# Nanobody swaps against ribosomal protein bL25

The target is bacterial large ribosomal subunit protein bL25: MAEVTLHVELRSEKGHQSAKALRKQGRLPAVFYAHGEEPVLLSVNHKELQKMLQQENNILDAVFPDGKSRKCILKEIQKNPVTDAPVHVDIMGIKMSEKIKITIPIAFRGTPIGVREGGILEHALREVEVEGLPLDIPEHLEVDISDLKIGDGITLGDLSVDQFKFVTDVHHPVAQVTLPKAARSAAVSGEEEEAEAETQDQEA

The starting nanobody, numbered sequentially along its chain: EVKLVESGGGLVQPGGSLRLSCAASGSDSTFYFMGWYRQTPGKQRDLVADIIRSGIAFYGDSVKGRFTISRDNTKNTVYLQMNSLKPEDTAVYYCYGLNYDGDDYWGQGTQVTVSS

Backbone model:
């Protein structure tokens, strides 16, 4: 696992450093907050933040000036809509001994039997909110859909998880296989101009 | 054009209270940070209180426990309730805002004077 770090600096109560002045120094305004702690005004290095944003990890280490690291997540990042440059960031500290709520993506595995028989796979959820200890939460939820037949579906409640729990309603459907329109078997020959020609969602 | 308009400054006796407000107007007047800084002659503008849109507040050490910042996101307005005022709280109080485009804005300042 690649280590994800972000060096932070404390901001002084004396004298205001504007966001423009910070950006000229290659830094951005930031905040840090954690349960049971006083919130802190920070600044972060712009290039370092950009590098971190290109990674897919949800959890990072914030390195404070005294050399101590804090596990945290990026709670909110605002970007300039024209330049796509970040303009401010929320850093939420987490404790590895305390449960957190976080949204993770769902990764589907396998090809359903029903799709091989002419059914259409519908992804009802692409991500799910979970609660658990930070180390117990995976980077994504794998869901095996190989055994789904036409007319079958799977809900969050059908999934066996033991180290974290779903915050999202467990009756919520995750995936299902349905019949296409009442047309003939799987030959998707130009029935009409419905253009059901799917384009897979690109990576997030 | 975005504009910050302060009100509520004035003269008050030690131990008194005052409430400042600052309303943001104009297009793109949504702010991530809103807050208050104060300045005495010959000194820099120092943090009094700052608050992010979710309501998490930050205070300078000298005002903790005495001042309370709050905001009303639907009115684009930030408030500073100042209790137990001391002569050393005398300053020009500036409203501050950082919008979601990353631009800083300042009000014109309002004088707060605490004298016996």
């Amino acid at each position: 696992m690649a280590e994800v770090t972000l060096h932070v600096e404390l901001r002084s109560e004396k004298g205001h450093q504007s966001a423009k002045a910070l950006r000229k120094q290659g830094r951005l305004p930031a905040v840090f907050y954690a349960h049971g702690e006083e919130p802190v005004l920070l600044s972060v290095n712009h290039k370092e933040l950009q590098k971190m944003l290109q990674q897919e990890n949800n959890i990072l280490d914030a390195v404070f000036p005294d050399g101590k690291s804090r596990k945290c997540i990026l709670k909110e990042i605002q970007k300039n809509p024209v330049t796509d440059a970040p303009v401010h960031v929320d850093i939420m500290g987490i404790k590895m001994s305390e449960k957190i709520k976080i949204t993770i993506p769902i990764a589907f595995r396998g090809t359903p039997i029903g799709v091989r028989e002419g059914g259409i796979l519908e992804h009802a959820l692409r991500e799910v909110e979970v609660e658990g200890l930070p180390l117990d939460i995976p980077e994504h939820l794998e869901v095996d859909i190989s055994d789904l037949k036409i007319g079958d579906g799977i809900t969050l409640g059908d999934l066996s998880v033991d180290q974290f729990k779903f915050v999202t309603d467990v009756h919520h459907p995750v995936a299902q296989v349905t019949l296409p329109k009442a047309a003939r078997s799987a030959a998707v020959s130009g029935e009409e101009e419905e253009a059901e020609a799917e384009t897979q969602d690109q990576e997030a | 054009e975005v504009k910050l308009v302060e009100s509520g400054g004035g003269l008050v006796q030690p131990g008194g209270s005052l409430r400042l407000s600052c309303a943001a107007s104009g297009s793109d007047s949504t702010f991530y940070f809103m807050g208050w800084y104060r300045q005495t002659p010959g000194k820099q503008r120092d943090l009094v209180a700052d608050i992010i849109r979710s309501g998490i507040a930050f205070y300078g050490d000298s005002v903790k426990g005495r001042f309370t910042i709050s905001r009303d996101n639907t009115k684009n307005t930030v408030y500073l309730q100042m209790n137990s005022l001391k002569p050393e709280d005398t300053a020009v109080y500036y409203c501050y805002g950082l919008n979601y485009d990353g631009d800083d804005y300042w009000g014109q300042g309002t004088q707060v004077t605490v004298s016996s």

Every structure and change in binding described here is predicted by computation rather than measured.

## The CDR loops and the target's strands

Q: Step 1. Is the nanobody with F33->M, I52->V and F58->N an improvement over the starting design?

A: No, it is predicted to be a large setback. In the starting design, F33 in CDR1 and I52 and F58 in CDR2 gather around target V31, with both phenylalanines also reaching L41. The variant cannot be placed reliably on the target. Polar asparagine probably suits this greasy patch poorly, though any of the swaps could contribute.

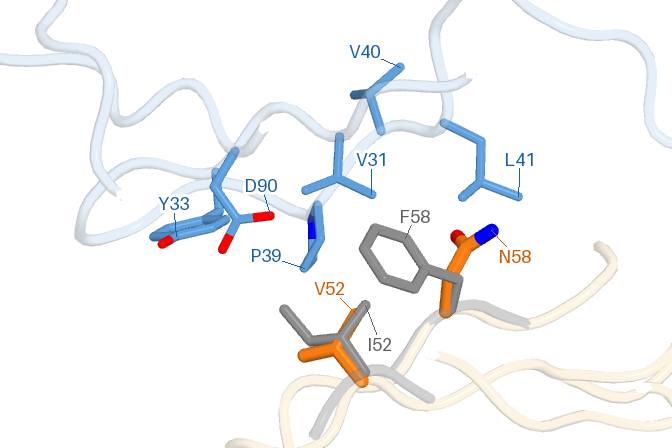
F58->N and I52->V, overlaid on the earlier pose near target V31, P39 and L41, with old side chains gray, new ones orange and target residues blue. The close-ups each come from a single predicted structure, whose polar contacts are dashed; the text follows the consensus of the predictions, so the two can differ.

Q: Step 2. Are Y32->H, Y59->W and Y100->F likely to strengthen binding?

A: No, they are predicted to weaken it greatly, so the starting design remains the current lead. Its Y32 rests on target H88 and hydrogen-bonds to D90, its Y100 lies against target Q78, and its Y59 only grazes target E13. The variant has no dependable bound structure to show which change matters.

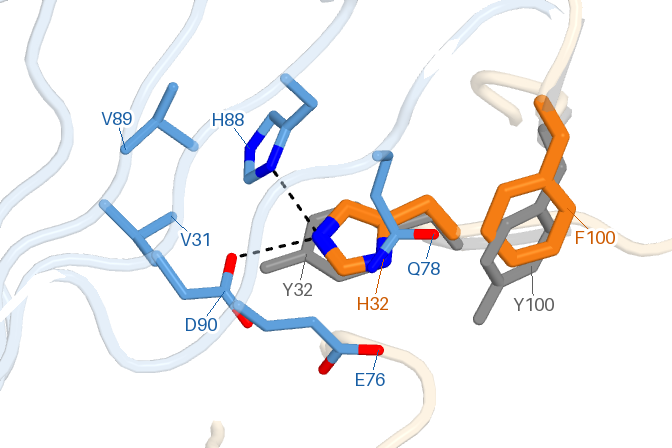
Y32->H and Y100->F beside target Q78, H88 and D90.

Q: Step 3. If the current lead acquires Y32->I and D101->E, which way does binding move?

A: Upward, in the prediction, and both swaps carry forward. I32 gives up the hydrogen bond to target D90 but keeps H88 and adds Q78 and V87. Binder F33 now reaches H88 too. E101 loses the backbone hydrogen bond to target N80, and binder Q44 loses its bond to target G15. A snugger fit of branched, nonpolar isoleucine may outweigh those losses, but neither swap is tested alone.

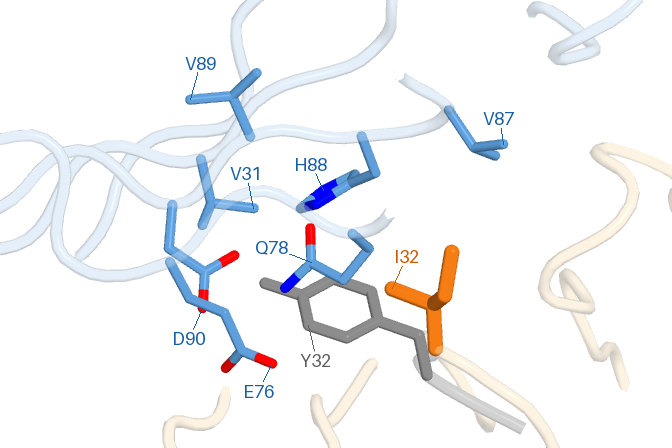
Y32->I among target Q78, V87, H88 and D90.

Q: Step 4. What do Y96->A, Y100->P and G102->E do to affinity?

A: They lower predicted affinity sharply and are dropped. In the current lead, these CDR3 positions meet target H16, Q78 and R23 respectively, the last through glycine's backbone. No credible complex emerges for the variant. Removing the aromatic rings takes away contact surface, while adding proline and replacing glycine may reshape the loop.

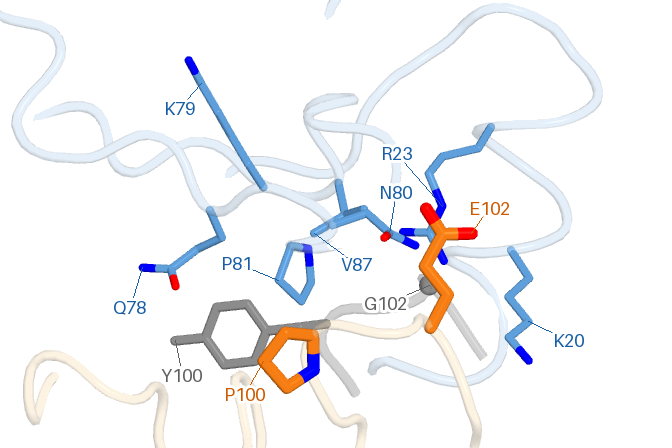
G102->E and Y100->P near target R23, Q78 and N80.

Q: Step 5. Do F33->I, F58->I and Y100->N damage binding?

A: They don't; predicted binding improves, and this becomes the current lead. I33 keeps target H88 but releases V31 and L41, while I58 holds target V31, P39 and L41 without V40. N100 leans on target P81 instead of Q78, and binder E101's backbone now hydrogen-bonds to target N80. Aromatic rings seem unnecessary here, although the contacts do not single out the source of the gain.

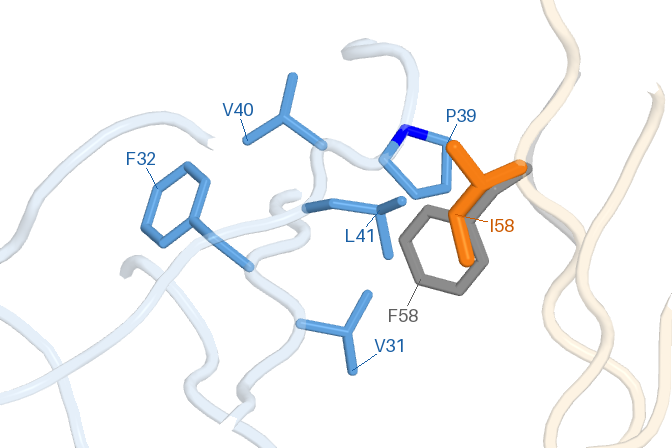
F58->I beside target V31, P39, V40 and L41.

## CDR3, the target's helix and the P81 loop

Q: Step 6. Does the variant with S29->F, I33->L and D104->L bind more tightly than the current lead?

A: No, it is predicted to bind far less tightly, with no settled placement. Before the swaps, S29 has no steady partner and I33 touches target H88. D104 sits against target S18 and A19 and hydrogen-bonds to the backbone of A19 and K20. Aspartate suits the exposed backbone NH groups at a helix's start; leucine cannot bond to them, a plausible cost.

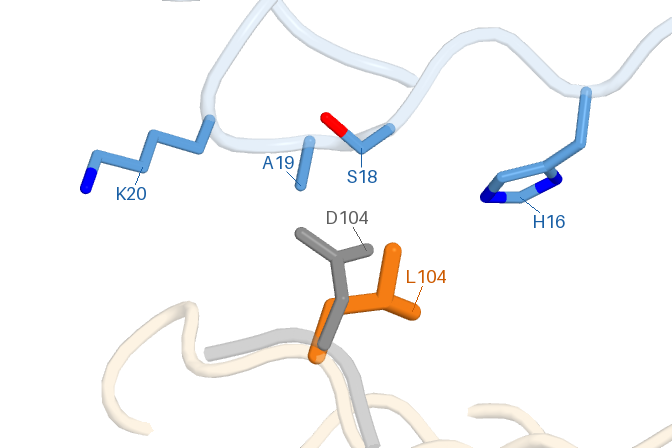
D104->L, overlaid on the earlier pose near target S18, A19 and K20.

Q: Step 7. Is the variant with N100->L and D104->K an improvement over the current lead?

A: No, its predicted binding is much worse, and its position on the target is uncertain. The swaps replace the residues meeting target P81 and the helix at A19. Lysine puts positive charge where aspartate accepts backbone hydrogen bonds, close to target K20, so repulsion may contribute.

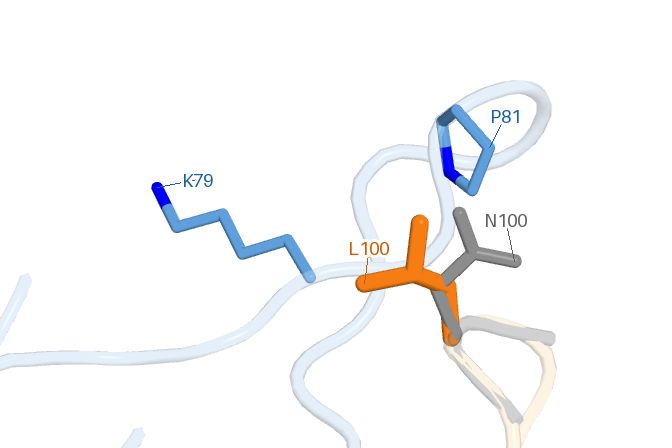
N100->L, overlaid on the earlier pose beside target K79 and P81.

Q: Step 8. Are N99->S and D104->Q likely to strengthen binding?

A: No, a large weakening is expected, and the model cannot seat the variant convincingly. N99 only brushes target V87, so suspicion falls more on replacing D104. Glutamine can hydrogen-bond, but it is longer and uncharged, and may fit the start of the target's helix poorly.

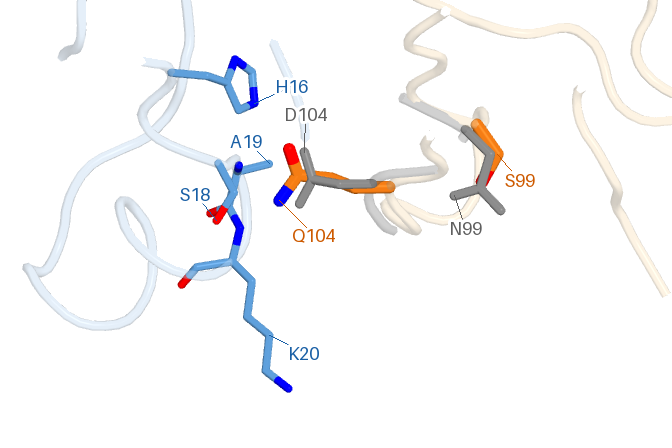
D104->Q and N99->S, overlaid on the earlier pose with target S18, A19 and K20.

Q: Step 9. If the current lead takes on Y96->W and N100->G, where does binding go?

A: Steeply downward, by prediction. W96 stays against target H16 and even adds a hydrogen bond, but G100 merely skims target P81 and its neighbors. Binder L98 also loses target A19, and binder D104 loses its bond to K20. A bulkier ring or a more flexible backbone may be shifting CDR3 along the helix.

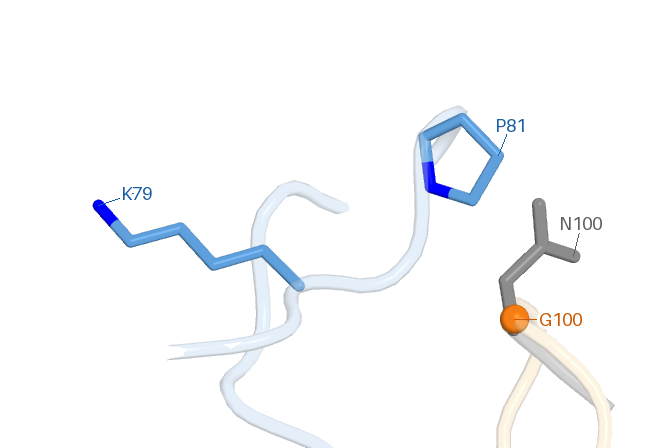
N100->G beside target K79 and P81.

## Contacts spread across the CDR loops

Q: Step 10. What do I32->Q, I52->Y and G102->F do to affinity?

A: They greatly reduce modelled affinity and leave no trustworthy complex. In the current lead, I32 nestles among target Q78, V87 and H88, I52 touches target V31, and G102's backbone bonds to target R23. Glutamine adds polarity, while the new rings could crowd sites that hold smaller residues. These effects cannot be separated.

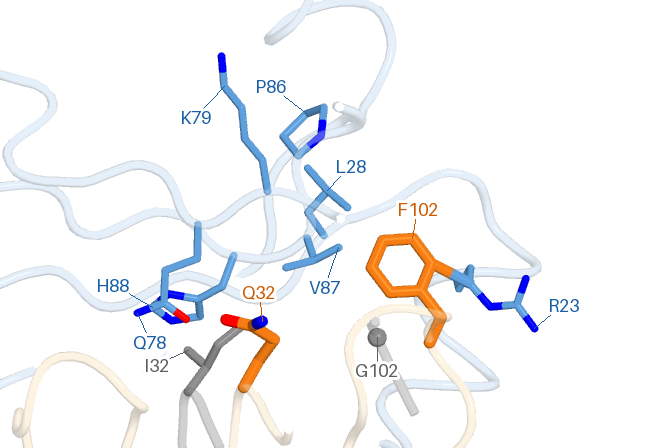
G102->F and I32->Q near target R23, Q78, V87 and H88.

Q: Step 11. Do I32->N and I56->Q harm binding?

A: They do; predicted binding suffers badly, and no clear binding arrangement appears. Binder I56 lies against target Y33 and P39, much as I32 lies against target V87 and H88. Amides are costly to bury without hydrogen-bond partners, which may make them poor substitutes at either site.

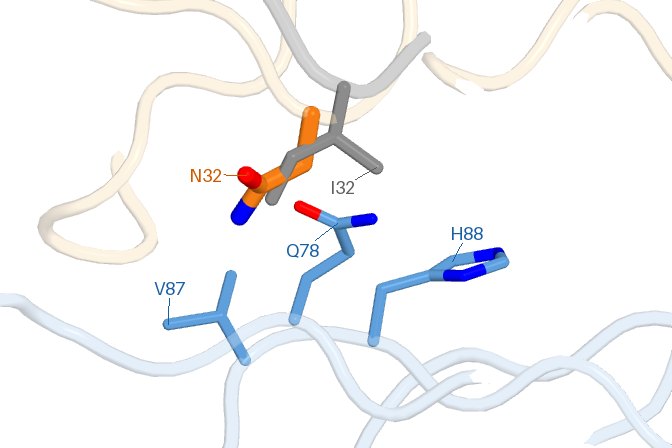
I32->N facing target Q78, V87 and H88.

Q: Step 12. Does the variant with I52->P, I58->N and G102->Y bind more tightly than the current lead?

A: No, computed binding is far looser, and the variant's contacts are unresolved. Both original isoleucines cover target V31, and G102 meets target R23. Proline may distort CDR2, asparagine offers little nonpolar surface, and tyrosine may crowd CDR3. Any of these could account for the drop.

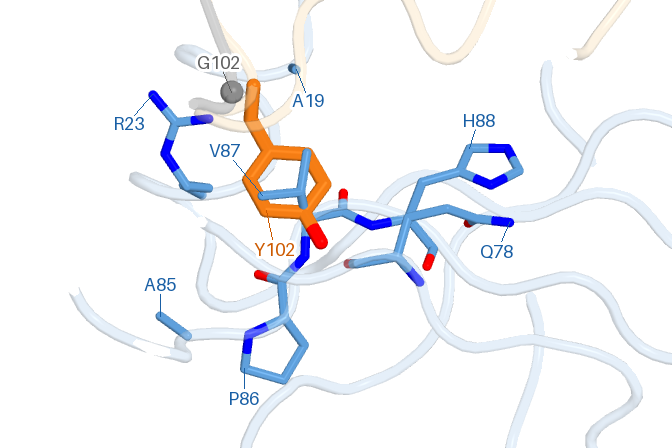
G102->Y, overlaid on the earlier pose near target A19, R23 and V87.

Q: Step 13. Is the variant with I33->L, I56->V and N100->L an improvement over the current lead?

A: No, it is predicted to be on par, and it is not adopted. V56 preserves contact with target Y33 and P39, L33 and L100 make only glancing contacts, and binder I58 gains target V40. Tolerance of these leucines suggests that D104->K drives the loss in step 7, and D104->L or S29->F that in step 6.

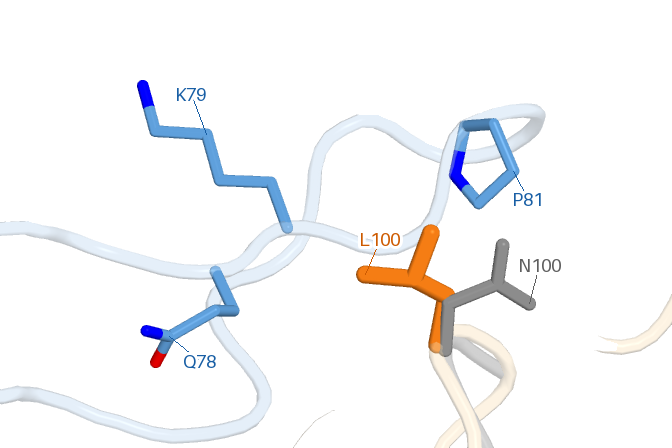
N100->L near target Q78, K79 and P81.

Q: Step 14. Are I56->S, Y59->D and D104->G likely to strengthen binding?

A: No, they are expected to weaken it severely, and no reliable fit is found. Serine offers target Y33 and P39 less surface than isoleucine does. Glycine removes the side chain that meets the target's helix. Y59 hardly reaches target E13, but an aspartate there might repel it.

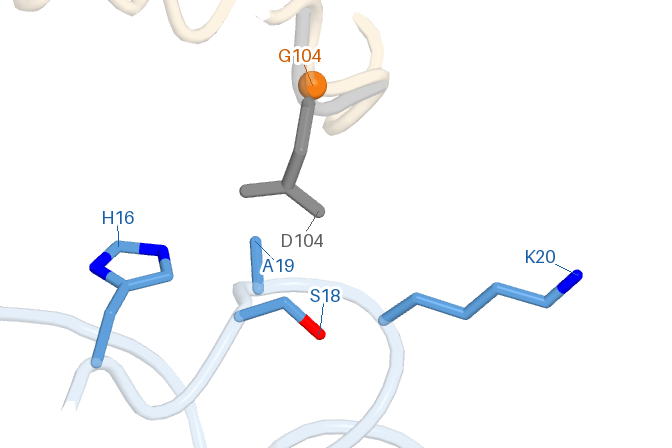
D104->G, overlaid on the earlier pose beside target S18, A19 and K20.

Q: Step 15. Supposing the current lead gains I32->Q and E101->P, which direction does binding take?

A: It falls a long way in the prediction, with no well-defined complex. Once more, a polar residue replaces the isoleucine beside target V87 and H88. E101 bonds to target N80 through its backbone, which proline would stiffen and strip of its NH. Either swap could be responsible.

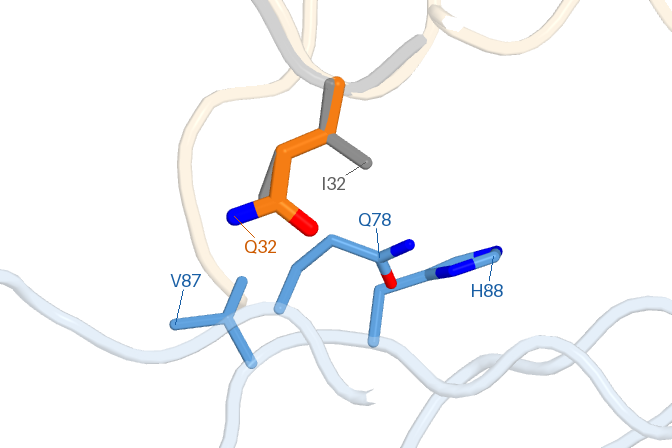
I32->Q, overlaid on the earlier pose among target Q78, V87 and H88.

## Around target H16 and the V31 patch

Q: Step 16. What do G102->L and D104->K do to affinity?

A: They cut predicted affinity heavily, leaving the variant's placement in doubt. Both original residues engage the helix just beyond target H16, G102 at R23 and D104 at A19 and K20. Leucine may prevent a backbone shape that glycine allows, while lysine reverses a charge that appears to suit the helix.

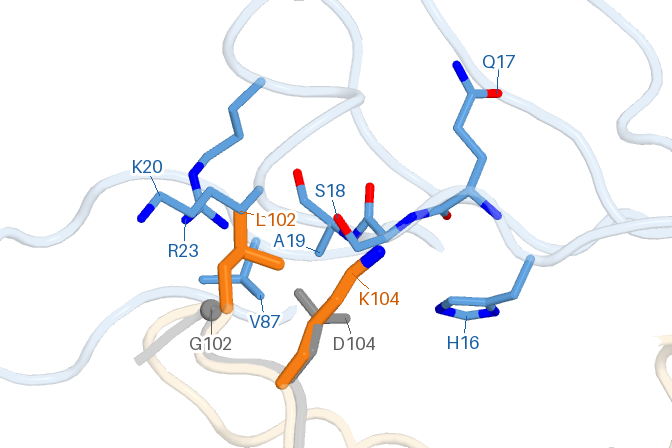
G102->L and D104->K, overlaid on the earlier pose near target A19, K20 and R23.

Q: Step 17. Do D50->E and I58->F damage binding?

A: They don't; predicted binding is about the same, and the current lead stays. D50 only skirts target L41, and the longer E50 adds faint contact with target R11 and H16. F58 retains the V31 patch and recovers target V40, while binder E101 loses its bond to N80. Position 58 appears to accept either phenylalanine or isoleucine.

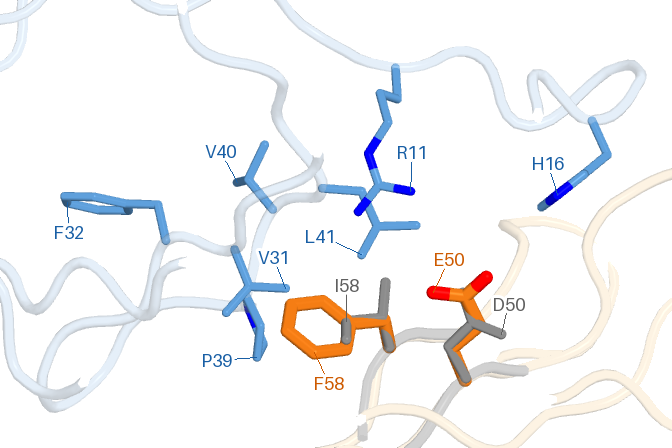
I58->F and D50->E with target R11, H16, V31, V40 and L41.

Q: Step 18. Does the variant with I58->L, Y96->L and D104->E bind more tightly than the current lead?

A: No, it is modelled as binding much less tightly and is dropped. L58 keeps target V31 and L41 but loses P39, and binder K64 loses its salt bridge to target E38. L96 scarcely meets target H16. E104 retains the negative charge yet loses the helix contacts, suggesting that length matters there too.

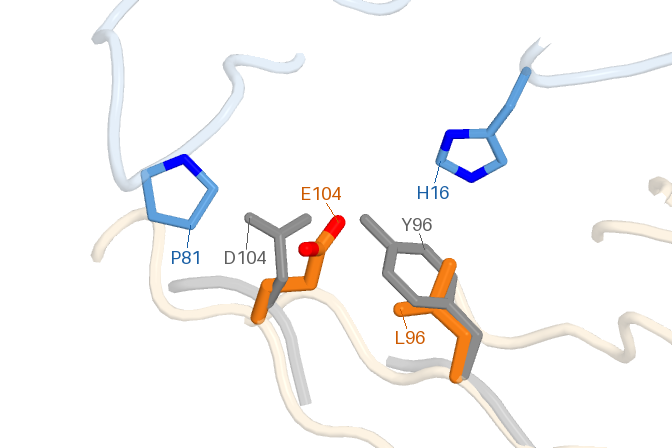
D104->E and Y96->L with target H16 and P81, the old binder overlaid on the new pose.

## The interface as a whole

The best design carries Y32->I and D101->E from step 3, plus F33->I, F58->I and Y100->N from step 5. Its predicted binding is far better than the starting design's, with moderate confidence in the modelled interface.

Its sequence is: EVKLVESGGGLVQPGGSLRLSCAASGSDSTFIIMGWYRQTPGKQRDLVADIIRSGIAIYGDSVKGRFTISRDNTKNTVYLQMNSLKPEDTAVYYCYGLNNEGDDYWGQGTQVTVSS

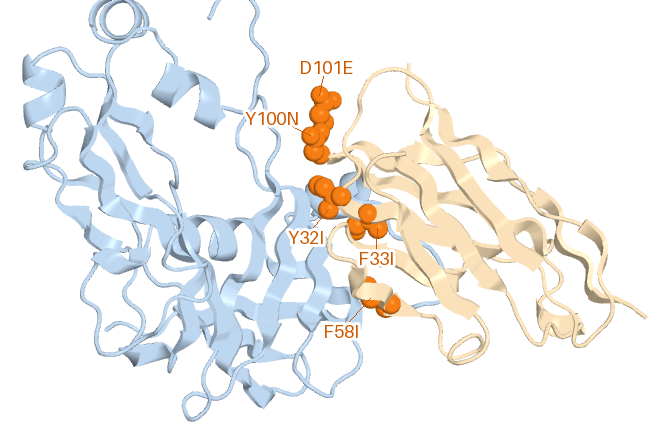
The whole final complex, with the target pale blue, the binder pale orange and side chains that differ from the start as orange spheres.

The predictions favor nonpolar binder side chains on the target's strands: isoleucine at 32 against V87 and H88, an aliphatic residue at 33, isoleucine at 52 and isoleucine or phenylalanine at 58 over V31, and isoleucine or valine at 56 against target Y33 and P39. In CDR3, they favor keeping Y96 on target H16, small G102 by target R23, and short, acidic D104 at the helix's start. Position 100 accepts more variety.

The binder's framework also carries the modelled interface, though no swap tests it. Y37, residues 44 to 47 and W106 hold the target loop from E13 to H16, and K64 pairs with target E38.

The predictions argue against amides at binder positions 32, 56 and 58, bulk at 102, prolines in the contacting loops, and replacing D104. Because every step combines swaps, these preferences remain inferences.